Scientist: The target is the HTH lysR-type domain-containing protein from Nocardia jinanensis: MRHLAAFVALCEEGTYTRAATRLHLTQPSLSRTVQDLERVLDTELVVRGTRGPELTVDGHEFLARARRILTDLTALRNDLGGRAEVRLGFAWLLPSDWFAGVRA

The starting nanobody, numbered sequentially, is: EVQLVESGGGLVQPGGSLRLSCAASGRTDSIKLLGWFRQAPGKGRELVASILSSSDGAYYPDSVEGRFTISRDNAKRMVYLQMNSLRAEDTAVYYCAADPRISFRENYEYWGQGTQVTVSS

In silico complex, binder last:
């Protein structure tokens, strides 16, 4: 869950510094969190471009799904009023095909 | 080398709909990412939709999710933004943008001049 939020914040803020500030993290912690996500998914989402970081095709497609997931989880958490239930519900809201590139 | 011209902006009542169009010309074959941005008075420019030129995967921020739809017609070199359930807070100048990379936020290389959308009650 924190990994999805880190990646989405990076994409929406445009720099590691602004995304880290938004999430109340240090920049190195944010960068490591995004790298850990890429390792779990066994795919590159962000690459170094000539004008700074850029998305891969997989990165943009993952961003679209990740934003929707985070929005739905926030709405569910607000409806239930319990953080523990949201954590368990998150496992059920991520269909296996959503992570088709992670592992078979 | 890519030119973008927006159209379709105007005045609309809350709850209404508008469809923005963007005509692209020049060397469009290198474009990988297409997007719509908006800038409200006194605010920074924000992305409202992006789509790859090679697939139908589209991204929307929370503020417009479920209300706006980006689409493209590569044969006609057109990009569209269908805006439904418009609210006063959607009032802004809307910009079409295109990028030969898949850039973050407003780091797109090519921009149109903008078209005004005004939602007033």
């Amino acid at each position: 869950m924190r990994h999805l939020a880190a990646f989405v914040a990076l994409c929406e803020e445009g720099t590691y510094t602004r995304a880290a500030t938004r999430l109340h993290l240090t920049q190195p912690s944010l960068s490591r969190t995004v790298q850990d996500l890429e390792r779990v998914l066994d795919t590159e989402l962000v690459v170094r471009g000539t004008r700074g970081p850029e998305l891969t095709v997989d990165g943009h497609e993952f961003l679209a799904r990740a934003r929707r997931i985070l929005t739905d989880l926030t709405a569910l958490r607000n409806d239930l009023g319990g953080r523990a239930e949201v954590r368990l519900g998150f496992a059920w809201l991520l269909p296996s095909d959503w992570f088709a590139g992670v592992r078979a | 080398e890519v030119q973008l011209v927006e159209s379709g902006g105007g005045l609309v009542q809350p709850g209404g709909s508008l469809r923005l169009s963007c005509a692209a010309s020049g060397r469009t074959d290198s474009i990988k990412l297409l997007g719509w941005f908006r800038q409200a008075p006194g605010k920074g420019r924000e992305l409202v939709a992006s789509i790859l030129s090679s697939s139908d995967g589209a991204y929307y921020p929370d503020s417009v999710e479920g209300r706006f739809t980006i689409s493209r017609d590569n044969a006609k070199r057109m990009v569209y933004l269908q805006m439904n359930s418009l609210r006063a807070e959607d009032t802004a100048v809307y910009y079409c943008a295109a990028d030969p990379r898949i850039s973050f936020r407003e780091n797109y290389e090519y921009w149109g001049q903008g078209t005004q959308v005004t939602v007033s009650s």

Colleague: All structures and binding outcomes here are computational estimates, and none has been measured.

Scientist: Does the E109D variant retain less affinity than the starting design?

Colleague: No, it is predicted to retain about the same. Either acid at this CDR3 position only grazes target R51, so shortening it probably costs little. Binder Y59 also loses its packing against target E12. The starting sequence remains the working design.

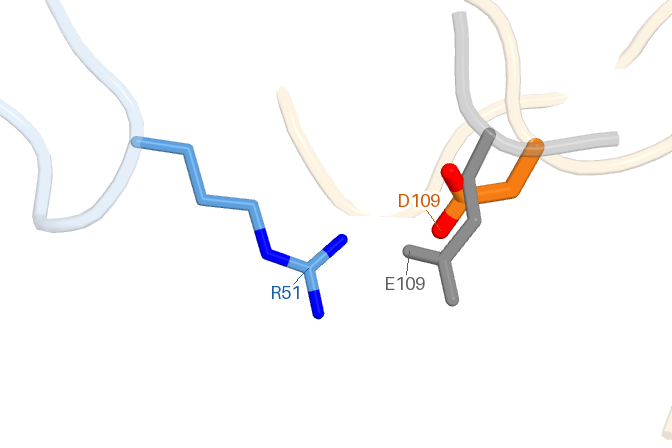
E109D beside target R51, with the old side chain gray, the new one orange and target residues blue. These views use one predicted model apiece and draw its polar contacts as dashes; the text goes by what most predictions agree on, which may be fewer bonds.

Scientist: Does the nanobody bind better with Y59G?

Colleague: No, far worse in the prediction. This CDR2 tyrosine hydrogen-bonds to target E12 and packs against E12, L63, A64 and R67, all in helices. Glycine has no side chain to do either job, which probably matters, though the variant has no reliable pose to inspect.

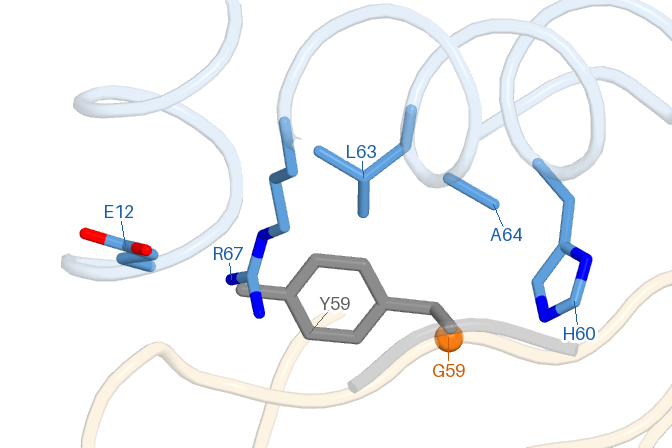
Y59G with target E12, H60, L63, A64 and R67.

Scientist: Briefly, how does Y59H change binding?

Colleague: It erodes predicted binding, and the pose is again uncertain. Histidine keeps a ring, but perhaps one too short to reproduce tyrosine's packing and its bond to target E12. Y59 stays.

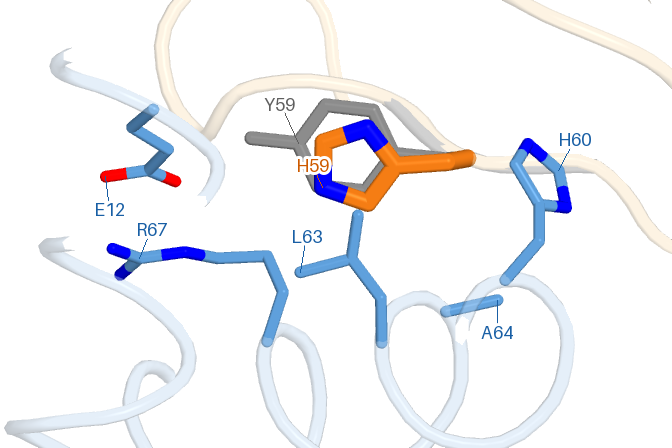
Y59H laid onto the earlier pose, with target E12, H60, L63, A64 and R67.

Scientist: What does L52F do to affinity?

Colleague: It lowers computed affinity sharply. Leucine in CDR2 rests against H60 and E61 on a target helix. A rigid, larger ring may not fit there, although no dependable pose shows a clash. Leucine stays.

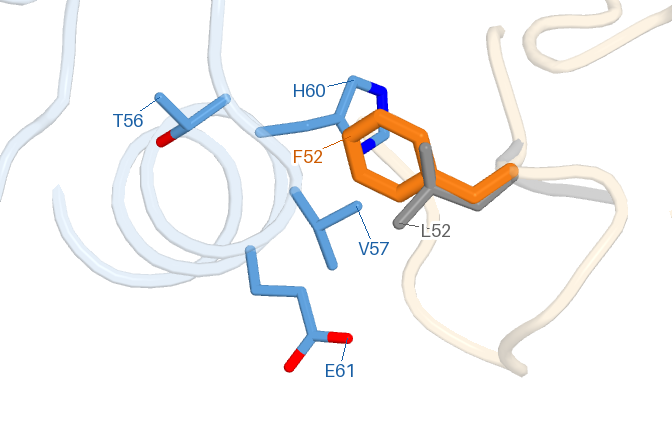
L52F laid onto the earlier pose, with target T56, V57, H60 and E61.

Scientist: Does G57P/S103R retain less affinity than the working design?

Colleague: No, it is predicted to hold more, and becomes the working design. In CDR2, glycine only brushes target H60, while proline brushes H60, E61, A64 and R65. In CDR3, serine has no lasting contact, while arginine lies against target E54 and R51, despite sharing R51's charge. Binder L52 also shifts its packing from target E61 to V57. Proline may stiffen its loop, but this pair cannot tell us which substitution helps.

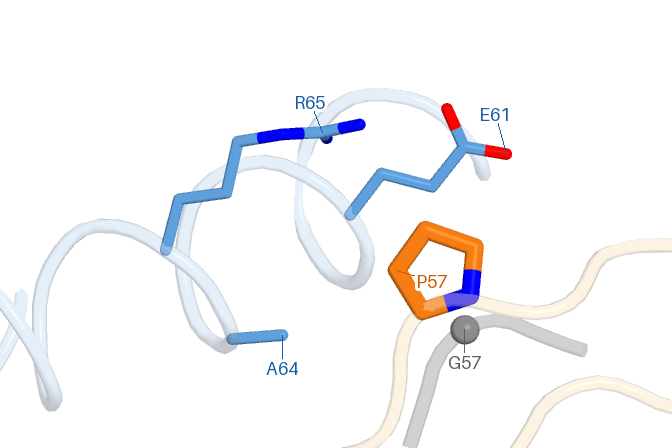
G57P with target E61, A64 and R65.

Scientist: On that background, does it bind better with L52F?

Colleague: No, the prediction is again far worse, without a trustworthy pose. Leucine now sits against target V57 and H60, and that spot seems no more welcoming to a ring.

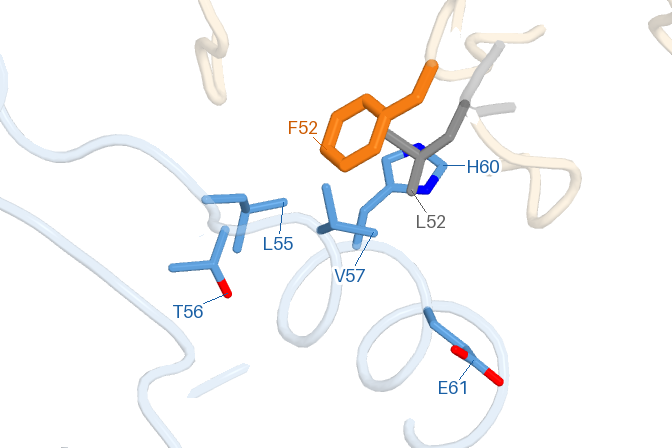
L52F with target L55, T56, V57, H60 and E61.

Scientist: How does L52W change binding?

Colleague: It erodes modelled binding severely, and leaves the pose unresolved. Tryptophan is bulkier still, so all the results here suggest limited room beside target V57 and H60. L52 is kept.

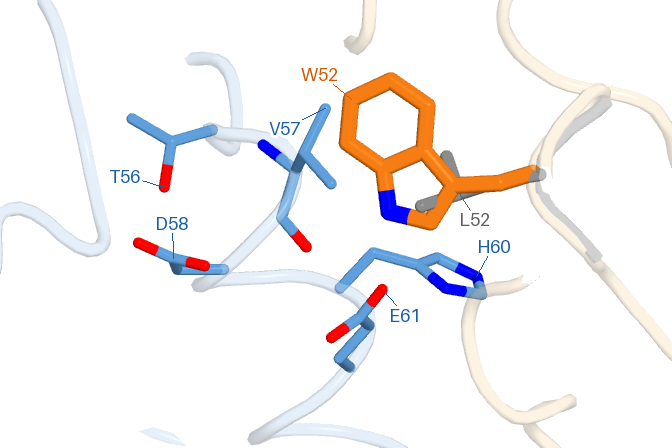
L52W laid onto the earlier pose, with target T56, V57, D58, H60 and E61.

Scientist: What does R103G do to affinity?

Colleague: Nothing meaningful; predicted affinity holds steady. Glycine gives up arginine's packing on target R51 and E54, but also removes a positive charge near R51. Elsewhere, binder D99 forms a salt bridge with R51, binder R101 approaches that same like charge, and binder F104 reaches target V46. Arginine looks dispensable, which hints that proline supplied the earlier gain. The working design keeps R103.

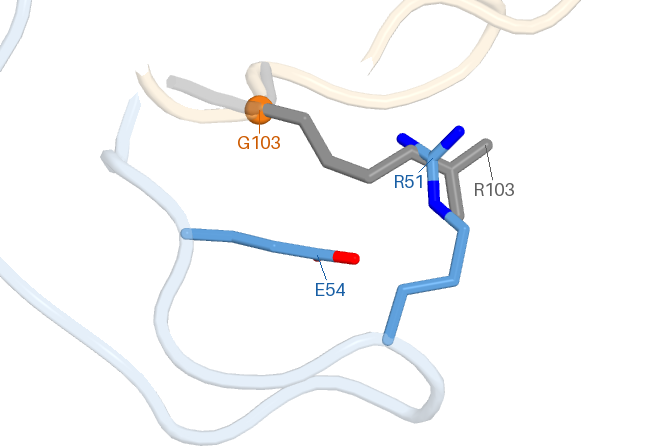
R103G with target R51 and E54.

Scientist: Does R105G retain less affinity?

Colleague: No, it is expected to hold more. This CDR3 arginine packs along target E12, E13 and G14 and hydrogen-bonds to the E13 backbone, but sits near the positive R18. Glycine instead makes a backbone-to-backbone hydrogen bond with target C11. Closer approach and less repulsion plausibly outweigh the losses, which include binder L33's contact with target H60 and binder I102's with T56 and H60. This becomes the working design.

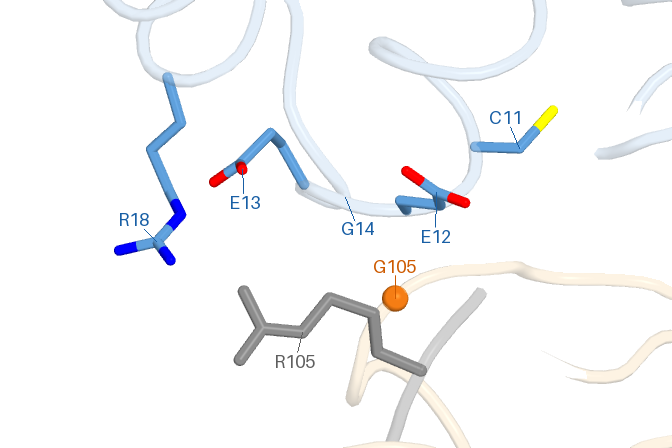
R105G with target C11, E12, E13, G14 and R18.

Scientist: Does it bind better with E109P?

Colleague: No, it is predicted to bind far worse, with no convincing pose. The glutamate hardly meets target R51, so lost contacts don't explain this. Proline restricts the backbone and lacks an amide hydrogen, so it may distort CDR3. It is left out.

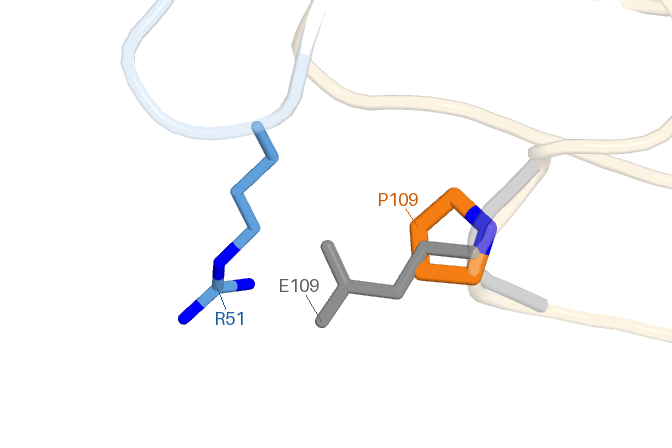
E109P beside target R51.

Scientist: How does P57L/N107Y change binding?

Colleague: It greatly erodes predicted binding. Proline by now packs against target E61, and leucine extends that to A64 and R65. In CDR3, asparagine hydrogen-bonds to the backbone of target G14, whereas tyrosine merely skims R51. Binder I102 and R103 gain packing on target T56 and E54 respectively, but binder G105 loses its bond to C11. The lost hydrogen bonds may outweigh the added packing, though neither substitution can be blamed alone. Both are dropped.

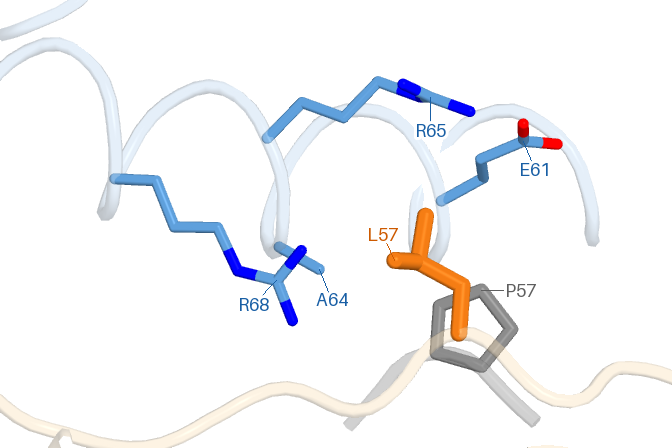
P57L with target E61, A64, R65 and R68.

Scientist: What does S55L/R101F do to affinity?

Colleague: It lowers computed affinity steeply, and no reliable pose emerges. Binder S55 in CDR2 hydrogen-bonds to target E61, and R101 in CDR3 packs and forms a salt bridge with target E54. Hydrophobic replacements cannot offer these acids a polar partner. Either loss could be responsible, and both original residues stay.

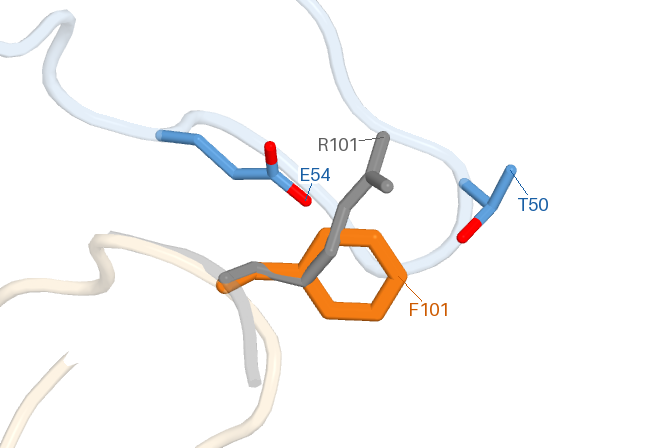
R101F with target T50 and E54.

Scientist: Does I102L retain less affinity?

Colleague: Yes, far less by prediction. Both residues, in CDR3, make a backbone hydrogen bond with target L55, on a strand, and pack against L55 and V57. Binder L52 loses its contact with V57, but that hardly explains so large a drop. Isoleucine branches next to the backbone, which may better support an extended shape, and it is kept.

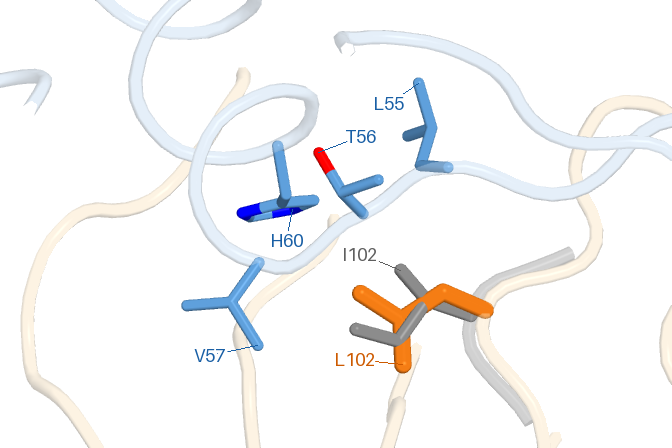
I102L with target L55, T56, V57 and H60.

Scientist: Does it bind better with F104E/G105S?

Colleague: No, modelled binding is far worse, and the pose is undetermined. Binder F104 occupies a largely nonpolar patch formed by target L10, C11, G14, P53, E54 and L55. Burying a charge there would be costly, and serine might disturb glycine's backbone bond to C11. Their effects can't be separated, and neither carries forward.

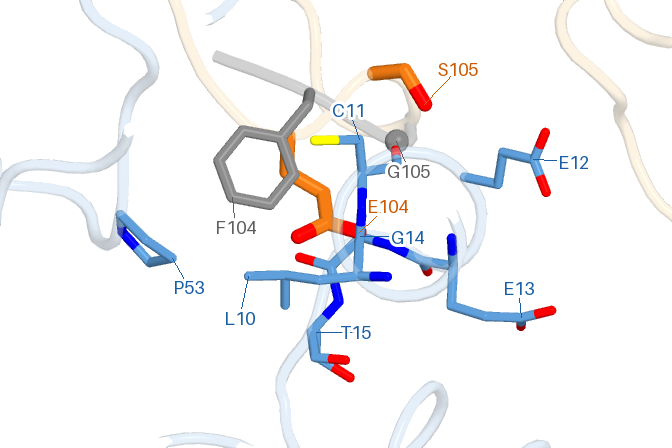
F104E/G105S laid onto the earlier pose, with target L10, C11, E12, G14 and P53.

Scientist: How does Y59D change binding?

Colleague: It leaves predicted binding about as it is. Tyrosine's bond to target E12 and its packing on E12 and R67 go. Aspartate packs on target L63 and A64 and forms a salt bridge with R67, while binder D62 loses its own bridge to R67. The new pairing may supply compensation that glycine and histidine cannot. Y59 remains in the working design.

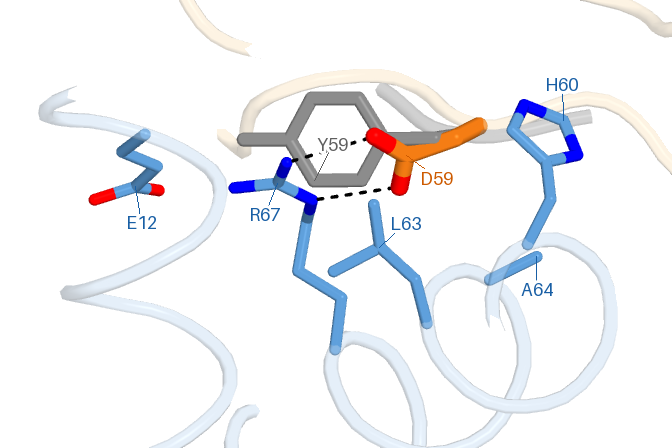
Y59D with target E12, H60, L63, A64 and R67.

Scientist: What does F104I do to affinity?

Colleague: It raises predicted affinity, giving a new working design. Isoleucine keeps phenylalanine's contacts with target L10, C11, G14, P53 and L55, and drops only the one with the charged E54. A compact, branched hydrophobe probably fits this patch more comfortably than a flat ring.

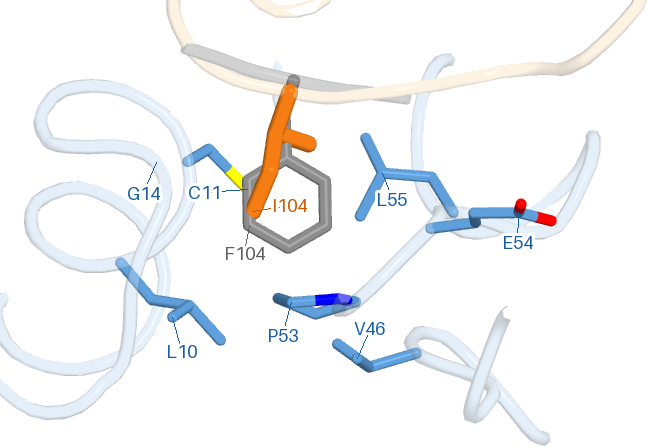
F104I with target L10, C11, G14, V46, P53, E54 and L55.

Scientist: Does E106D/E109Y retain less affinity?

Colleague: No, about the same is expected. Neither acid at CDR3 position 106 has a persistent target contact, and E109 now has none either. Tyrosine adds packing on target R51, in a loop, with no evident benefit. The working design is unchanged.

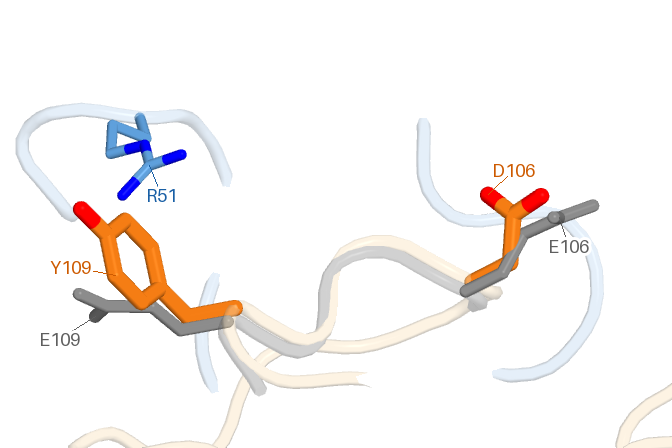
E106D/E109Y near target R51.

Scientist: Does it bind better with Y108W/E109Y?

Colleague: No, about the same in the prediction. Neither ring at CDR3 position 108 engages the target steadily. Y109 makes glancing contact with target R51 where glutamate has none, and binder R103 gains packing on R51. Contact with that arginine seems to offer little, and the pair isn't adopted.

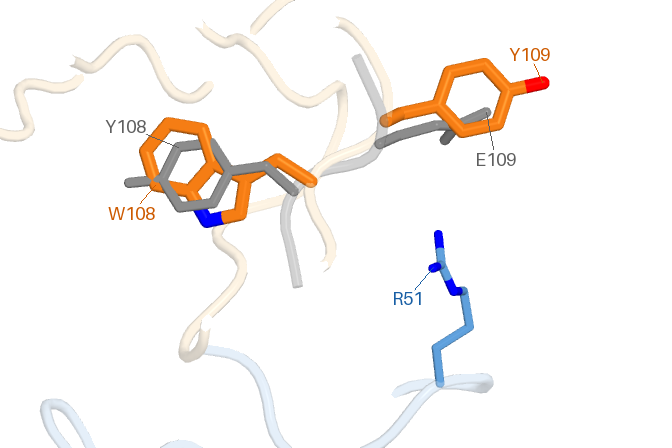
Y108W/E109Y near target R51.

Scientist: How does G105W change binding?

Colleague: It erodes computed binding heavily. Tryptophan packs on target C11, G14, P53 and E54, but glycine's backbone bond to C11 disappears, and binder I104 loses target L10, G14 and P53. The large ring appears to displace its neighbor from the patch. Glycine stays.

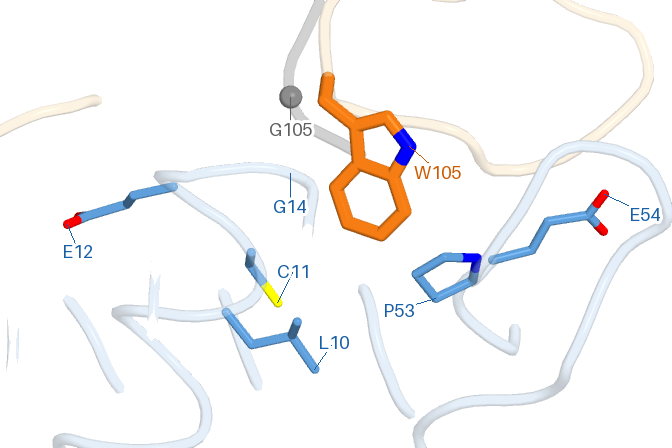
G105W with target L10, C11, E12, G14, P53 and E54.

Scientist: Which design is best overall?

Colleague: The one carrying G57P/S103R/F104I/R105G. Its predicted binding is far better than the starting design's, with moderate confidence in the modelled interface. Its sequence is: EVQLVESGGGLVQPGGSLRLSCAASGRTDSIKLLGWFRQAPGKGRELVASILSSSDPAYYPDSVEGRFTISRDNAKRMVYLQMNSLRAEDTAVYYCAADPRIRIGENYEYWGQGTQVTVSS

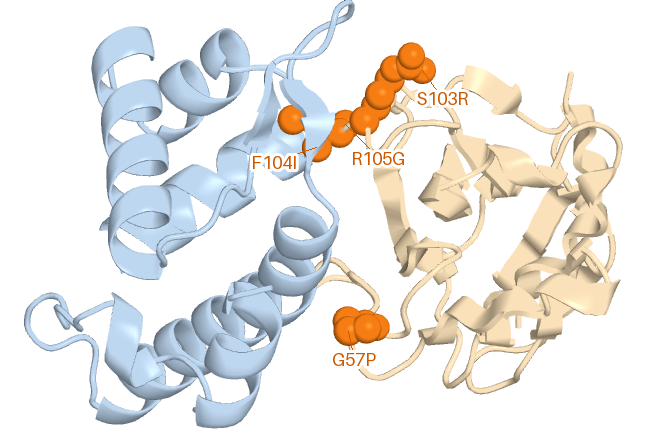
The final complex, with the target pale blue, the binder pale orange and side chains that differ from the start as orange spheres.

Scientist: What does this target want from a binder?

Colleague: In CDR3, the predictions favor isoleucine at 102, bonded backbone to backbone with target L55, and a compact hydrophobe at 104 against target L10, C11, G14, P53 and L55. They favor glycine at 105, whose backbone can reach target C11. The preferred design also keeps R101 paired with target E54, although its contribution is never isolated.

Along the target's helices, they favor leucine at binder 52 against V57 and H60, and tyrosine at 59, with aspartate a comparable alternative facing R67. Binder P57 and S55 meet target E61, and binder S50 hydrogen-bonds to H60. Framework D62 and E65 form salt bridges with target R67 and R68. Proline's benefit is inferred, and S50, D62 and E65 are never varied.

The predictions disfavor aromatic rings at binder 52, glycine or histidine at 59, leucine at 102, bulk at 105 and proline at 109. Paired substitutions also caution against a charge at 104, hydrophobes at 55 and 101, and replacing P57 and N107 with larger residues. Positions 103, 106 and 108 appear more forgiving. Against this target, a close fit that preserves backbone hydrogen bonds seems to count for more than extra contact from a larger side chain.